The target is the DNA-binding transcriptional dual regulator Crp from Megamonas.

Target sequence: MLNKNYYELLSTHFPAWTKLTKTQQQIIIDNATLISIDKNALIQNTQAGCSGVLIIKEGTLRVYTLSEQGKEITLYRLNAGDICILSASCVIKDITFDIYIDTLTKCELIQILPCAFSRVMQENIYLEALTYKLATQRLCTVTWAMQQMIFTSFDRRLAEFLLNESHTINSDTINMTHEQIAKLMGTAREVVTRMLKYFSTEGYVELMRGKVKILNKKALEKL

Starting minibinder: SEAERELIRKYIEGREYLEELRRFARNGSGGERRRLLKAILKLFREMFRAIVRFFDDQRRRRRQ

Structure prediction before any mutation:
Amino acid sequence: MLNKNYYELLSTHFPAWTKLTKTQQQIIIDNATLISIDKNALIQNTQAGCSGVLIIKEGTLRVYTLSEQGKEITLYRLNAGDICILSASCVIKDITFDIYIDTLTKCELIQILPCAFSRVMQENIYLEALTYKLATQRLCTVTWAMQQMIFTSFDRRLAEFLLNESHTINSDTINMTHEQIAKLMGTAREVVTRMLKYFSTEGYVELMRGKVKILNKKALEKL
Amino acid sequence: SEAERELIRKYIEGREYLEELRRFARNGSGGERRRLLKAILKLFREMFRAIVRFFDDQRRRRRQ
Repeated sequence: MLNKNYYELLSTHFPAWTKLTKTQQQIIIDNATLISIDKNALIQNTQAGCSGVLIIKEGTLRVYTLSEQGKEITLYRLNAGDICILSASCVIKDITFDIYIDTLTKCELIQILPCAFSRVMQENIYLEALTYKLATQRLCTVTWAMQQMIFTSFDRRLAEFLLNESHTINSDTINMTHEQIAKLMGTAREVVTRMLKYFSTEGYVELMRGKVKILNKKALEKL
Repeated sequence: SEAERELIRKYIEGREYLEELRRFARNGSGGERRRLLKAILKLFREMFRAIVRFFDDQRRRRRQ
């Protein structure tokens, strides 16, 4: 009986679960799947159909777009407890956009089919309000990213990236190559390498093969 | 540059939309929320395109 296990899973991870009627809960249960996806796997591209709503139980997703030359431009990341609504753009018919979603870590996701989510959303004002809130949060995230592109210098951006990553993994040693950092920051590897050498010379970080160790968080914060 | 101006314009549109959405969130009907959600998704598409153009323009300027 898979329904019993999914009930407990959704009651824990689906926001507004108690605001759904039993019939609406059953619709979601019948159309939800727990999936496990390895690190660095592509979940969504512009040519794949609608992946539906993705609830992140474990792991980190990356949402990005491609330049005309195929260079990846990271827009934002989603962590455990977040919900990806842009993977369900077909819930709002005929709106598509050129985004890709991949995994930065091994992920466990709850995938809810878009037809089921849409059906319940049409009948339940709390789920409709949740969807609106999620879309607004993503708009806020993208708007702040654009602000960084316009107004924050690259040295400040790199410092913020390193500090945020250190906080996320709860460690001063970031196990990333310069190429990986550049991919996540939407810039060239050479720019990252040059700036990290500068940070190393100033004593802010120590550079090791495939790793960056933060030596002076306060200095990075003051940039 | 034209790419930079477009990015700034879409950034401003995003800020204005966020303020409108804040005012509307407590008073909106379901039909209005769906219409605004559709508008948000369209704005995302325009923002993503502006970001791509800005990034490509920055790369061209570095090569010159």

Every structure and binding outcome here comes from a prediction of the interface, not from a measurement.

## Mutant 1: L21->V

Binder L21, in helix 1, lies against target Y132 and T136, with a backbone hydrogen bond to Y132. The mutation to valine is predicted to be advantageous, and this mutant becomes the baseline. V21 retains only the packing with Y132, but binder R15 and I51 gain contacts with target T143 and I73, respectively. The shorter side chain may let the helices settle better.

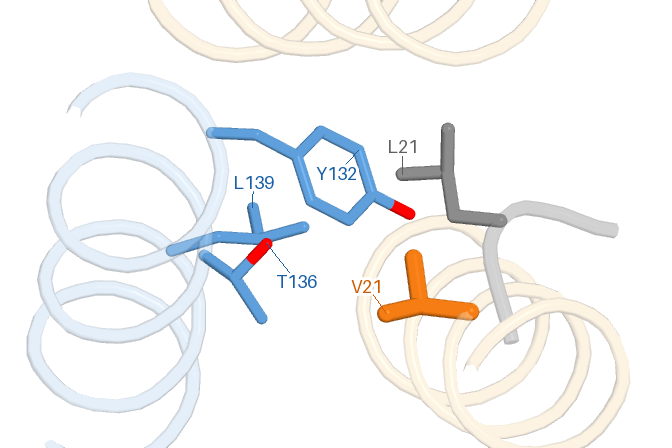
L21->V, with the old side chain in gray, the new one in orange and target Y132, T136 and L139 in blue. The close-ups each come from a single predicted structure, whose polar contacts are dashed; some don't hold up in repeat predictions, and the text doesn't count them.

## Mutant 2: R59->E

Late in helix 2, binder R59 touches target Q69. With glutamate here, predicted affinity is higher, and the mutation is carried forward. E59 has no stable partner in this model, while binder R45 gains a hydrogen bond to the backbone of target D94. The benefit may come from removing a positive charge near target K71.

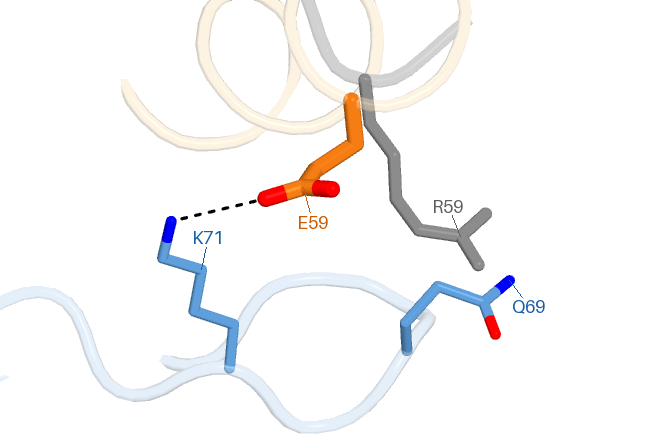
R59->E beside target Q69 and K71.

## Mutant 3: Y11->W and F44->L

Binder Y11, in helix 1, contacts target T143, M146, Q147 and I150 and hydrogen-bonds to Q147 and R194. Binder F44, in helix 2, meets target L86, F97, R138, L139 and V142. The double mutant outperforms the baseline in silico and replaces it.

W11 loses the R194 bond but keeps the other contacts and reaches target F151 and V191. L44 retains R138, L139 and V142. A broader ring and a more compact leucine may each suit this nonpolar surface, but their contributions cannot be separated.

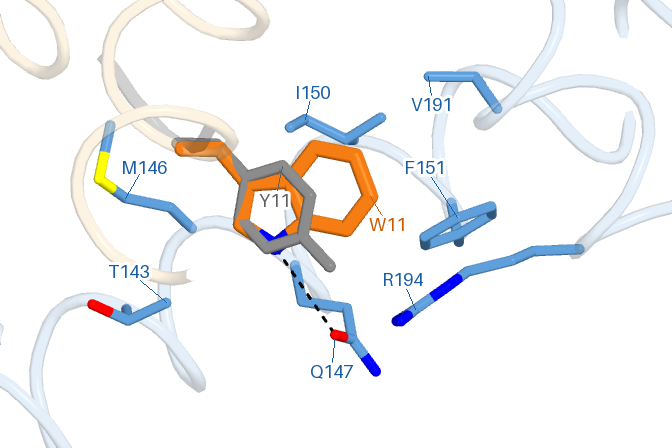
Y11->W among target T143, M146, Q147, I150, F151, V191 and R194.

## Mutant 4: R45->K

Binder R45, in helix 2, rests on target F97 and hydrogen-bonds to the D94 backbone. Lysine is predicted to be tolerated, leaving the baseline unchanged. K45 still meets F97 and bonds to target T96 instead, so one long, basic side chain seems able to replace the other.

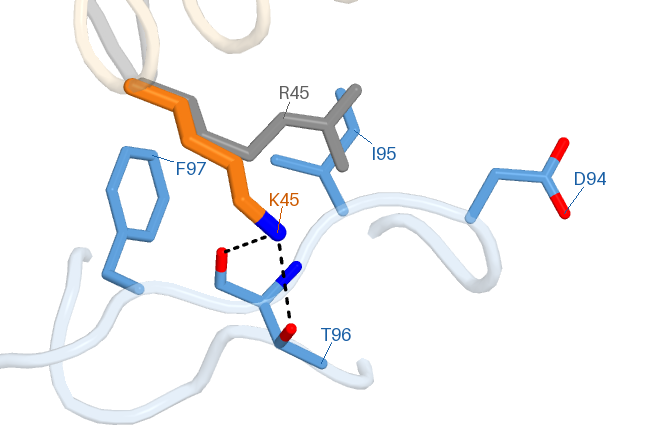
R45->K beside target D94, I95, T96 and F97.

## Mutant 5: R33->L and R34->E

Both binder arginines, early in helix 2, form salt bridges with target E128, and R33 also touches target A129 and Y132. The predicted effect is strongly negative, and neither mutation is kept. The mutant cannot be placed reliably on the target. Losing the salt bridges while bringing an acid near E128 is a plausible cause.

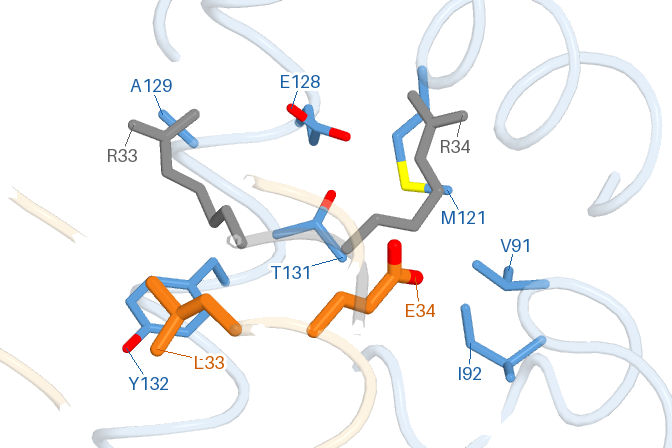
R33->L and R34->E, superimposed on the baseline pose, near target residues including E128, A129 and Y132.

## Mutant 6: F55->Y

In helix 2, binder F55 leans against target I73 and M149. Tyrosine performs about equally in silico, so the baseline stands. Its ring meets the same residues, suggesting that the added hydroxyl neither helps nor interferes.

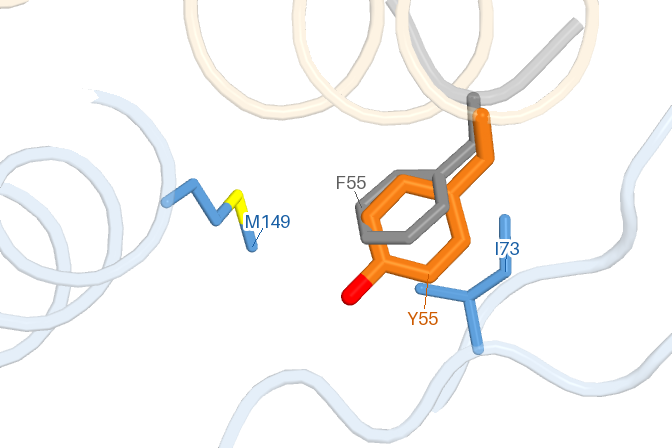
F55->Y with target I73 and M149.

## Mutant 7: R5->E

Binder R5, early in helix 1, only grazes target G186. Reversing its charge has a neutral predicted effect and is not carried forward. E5 is just as marginal, which probably explains why its charge matters little.

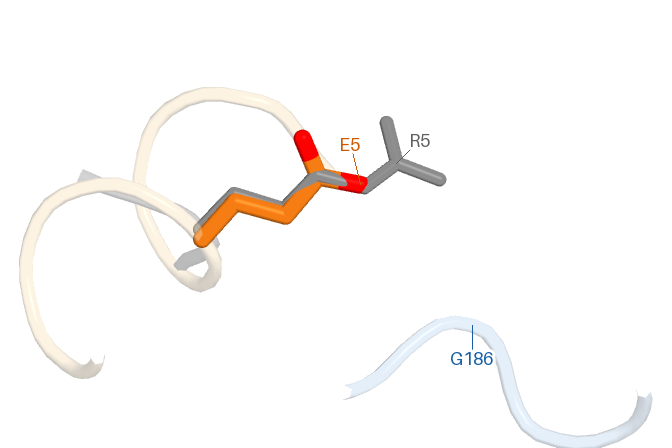
R5->E near target G186.

## Mutant 8: L18->V

Binder L18, in helix 1, fits against L139, C140 and T143 on a target helix. Predicted affinity is far lower with valine, so leucine stays. The modelled binder shifts, leaving V18 in faint contact with target K19 and Y126. Valine, shorter and branched near the backbone, probably cannot fill the space that leucine occupies.

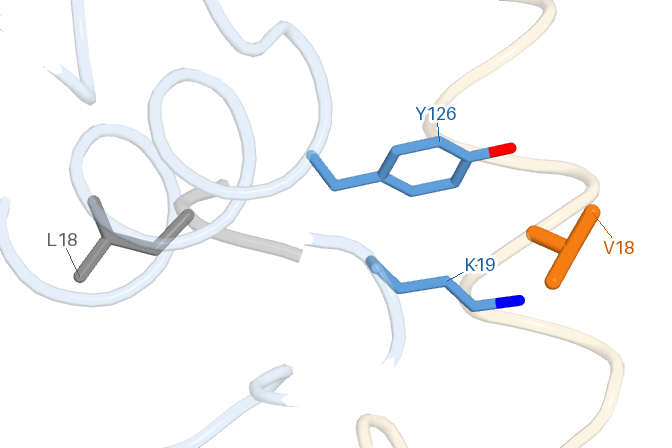
L18->V near target K19 and Y126, with the baseline binder superimposed on the new pose.

## Mutant 9: E59->A

In the current baseline, binder E59 touches target Q69 and forms a salt bridge with K71. Alanine is predicted to be tolerated, though it is not adopted. A59 only brushes Q69, while binder D56 gains a hydrogen bond to target S67. The salt bridge appears dispensable, supporting the idea that R59->E helps mainly by removing arginine.

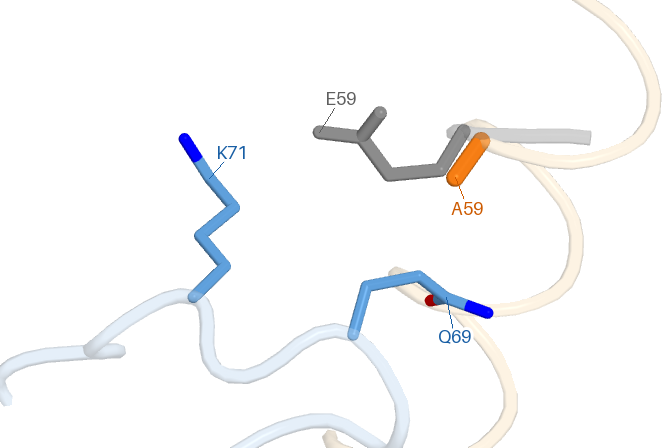
E59->A beside target Q69 and K71.

## Mutant 10: L44->Y

Binder L44 sits against target R138, L139 and V142. Tyrosine is predicted to be severely damaging and is dropped. No dependable bound arrangement emerges. Since earlier designs accommodate phenylalanine here, the likely difficulty is burying an extra polar hydroxyl in a tight, largely nonpolar space.

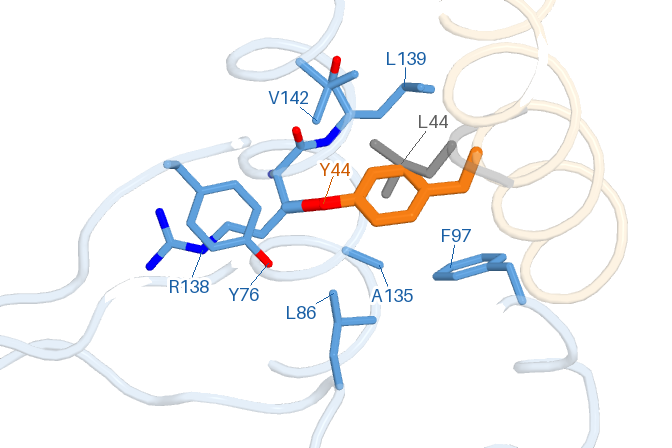
L44->Y among target residues including L86, F97, R138, L139 and V142.

## Mutant 11: D56->E

Binder D56, in helix 2, contacts target S67 and E68, hydrogen-bonding to the E68 backbone despite their like charges. The glutamate mutant is level with the baseline by the score and does not replace it. E56 preserves both the bond and the unfavorable charge pairing, so the balance probably changes little.

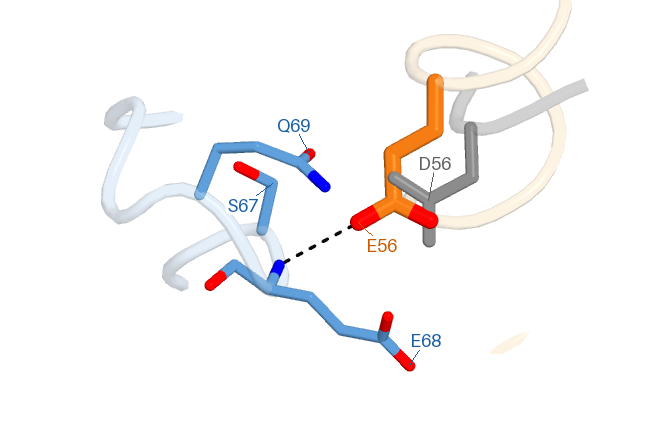
D56->E beside target S67, E68 and Q69.

## Mutant 12: G30->H

Near the start of helix 2, binder G30 makes only slight contact with target E128. Histidine leaves predicted affinity about the same, and glycine is retained. H30 finds no lasting partner, suggesting that this position lies outside the main interface.

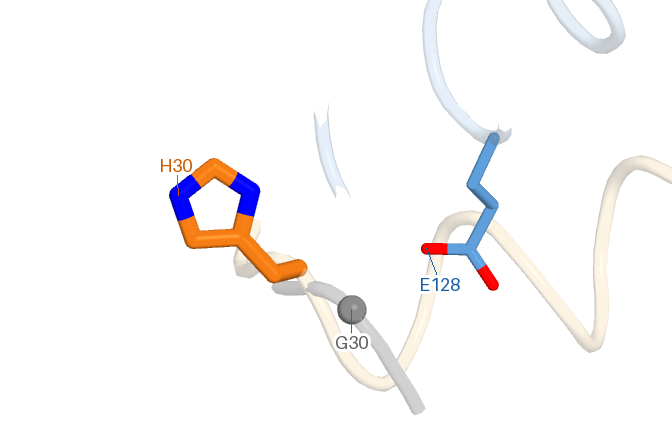
G30->H near target E128.

## Mutant 13: M47->R and F54->Y

In helix 2, binder M47 covers target L139, V142 and M146, whereas binder F54 only skims target M149 and S153. The pair greatly underperforms in silico and is discarded. Its position on the target is uncertain. Forcing a charge into the hydrophobic patch under M47 is a likely cause, although neither mutation is tested alone.

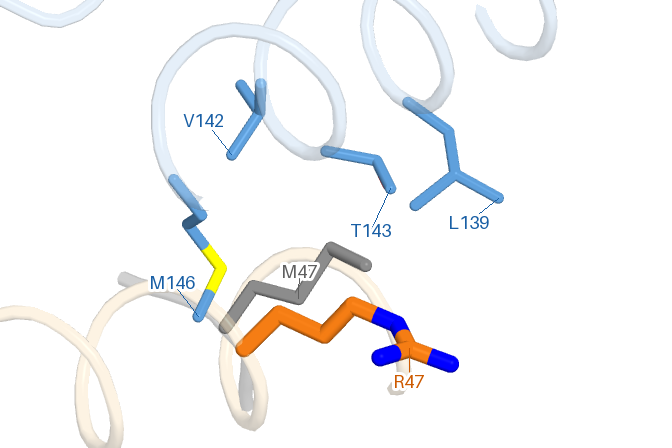
M47->R with target L139, V142, T143 and M146.

## Mutant 14: L7->F and D56->E

Binder L7, in helix 1, touches target M146 and I150, and binder D56 lies beside target S67 and E68. This mutant is far inferior by the score, and the baseline holds. F7 adds target M149 and E56 keeps the aspartate's contacts, but binder I8 loses target I150 and binder R33 loses target A129. Because D56->E alone is neutral, L7->F is the probable cause, perhaps because its ring pushes helix 1 out of place.

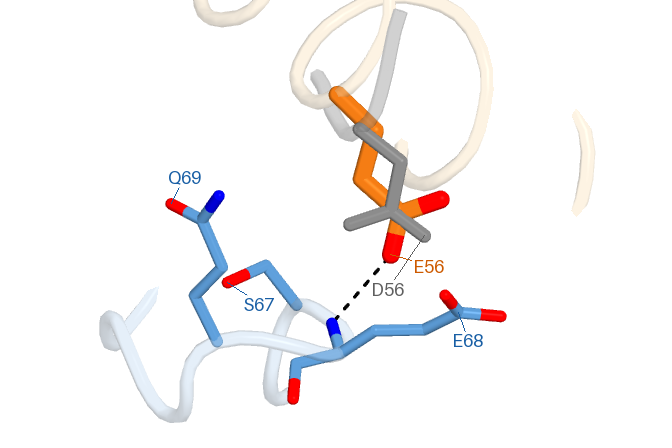
D56->E in the double mutant, with target S67, E68 and Q69.

## Mutant 15: E4->R and R15->Y

In helix 1, binder E4 and R15 form salt bridges with target R157 and E190, respectively. The two mutations are predicted to be tolerated together, and the baseline is unchanged. R4 now lies against target I150 and hydrogen-bonds to its backbone, while Y15 scarcely reaches target T143. Either the salt bridges contribute little or the new contacts offset their loss.

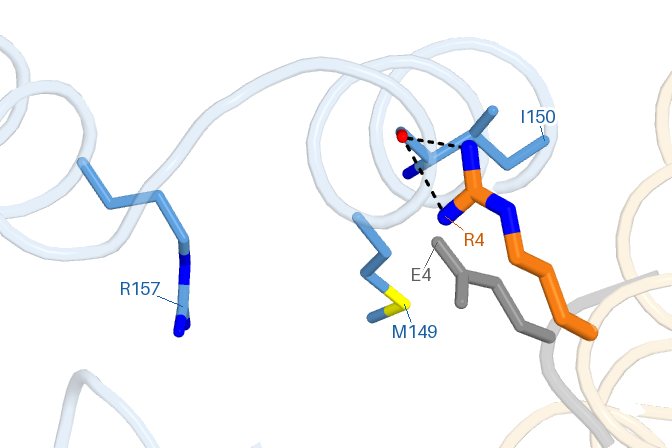
E4->R near target M149, I150 and R157.

## Mutant 16: W11->Q and R33->L

Binder W11 spans target T143, M146, Q147, I150, F151 and V191, while binder R33 pairs with target E128 and touches A129 and Y132. The predicted effect is negative, so both baseline residues stay. Q11 loses F151, V191 and the hydrogen bond to Q147. L33 keeps the arginine's neighbors but cannot form a salt bridge. Either loss could account for the decline.

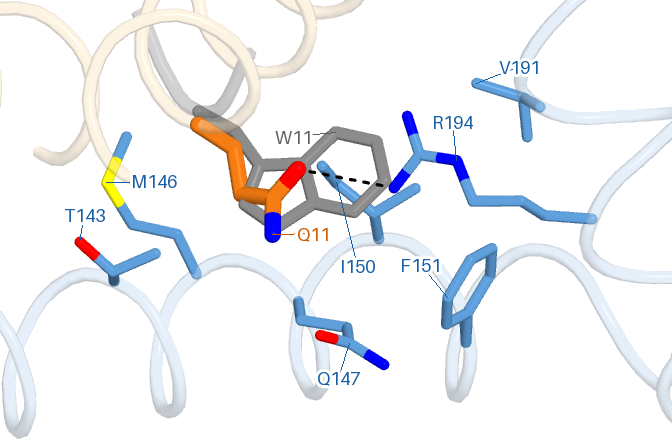
W11->Q among target T143, M146, Q147, I150, F151, V191 and R194.

## Mutant 17: G14->I and R34->S

Binder G14, in helix 1, lightly contacts target L139 and T143, and binder R34 pairs with target E128. Predicted affinity is much lower, and the mutant is set aside. I14 presses on target L139, T143 and M146, while S34 trades the salt bridge for hydrogen bonds with target K93 and Y132. Binder V21 and L36 both lose Y132. Added bulk at position 14, the missing charge at 34, or both may unseat the binder.

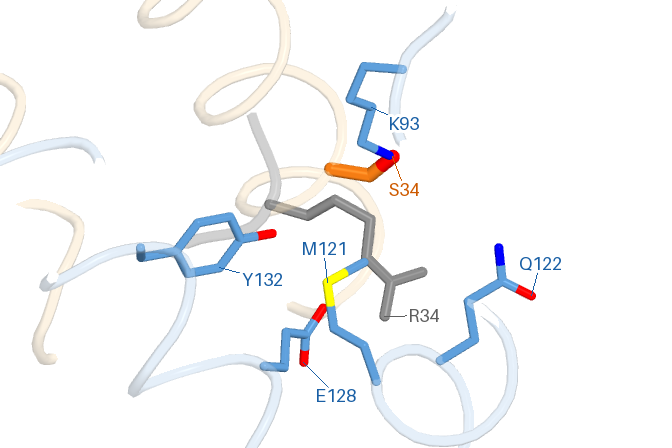
R34->S with target K93, M121, Q122, E128 and Y132.

## What the predictions favor

The best design overall is mutant 3, which carries Y11->W, L21->V, F44->L and R59->E and far outperforms the starting design in silico.

Final sequence: SEAERELIRKWIEGREYLEEVRRFARNGSGGERRRLLKAILKLLREMFRAIVRFFDDQERRRRQ

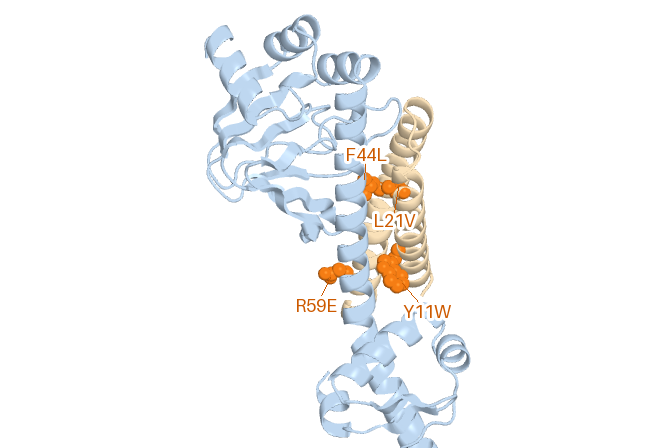
The final complex, with the target in pale blue, the binder in pale orange and side chains that differ from the start as orange spheres.

The predictions favor a closely fitted hydrophobic face along the target helix from Y132 to F151. Binder helix 1 supplies leucines at 7 and 18, a broad aromatic at 11 and a compact valine at 21. Helix 2 adds nonpolar L37, I40, L44, M47 and I51, while its L41 and F48 reach the target loop around F97. Several of these are never mutated, so their roles are inferred from contacts alone.

Charge appears most useful at binder positions 33 and 34, where arginines face target E128, whereas position 59, near target K71, does better with glutamate or alanine than with arginine. Binder positions 4, 5, 15 and 30 accept quite different side chains, and 45, 55 and 56 accept conservative ones. The models argue against shortening binder L18, placing tyrosine at 44 and probably enlarging L7. With less certainty, since the mutations come in pairs, they also disfavor charge at 47, bulk at 14 and a smaller polar residue at 11.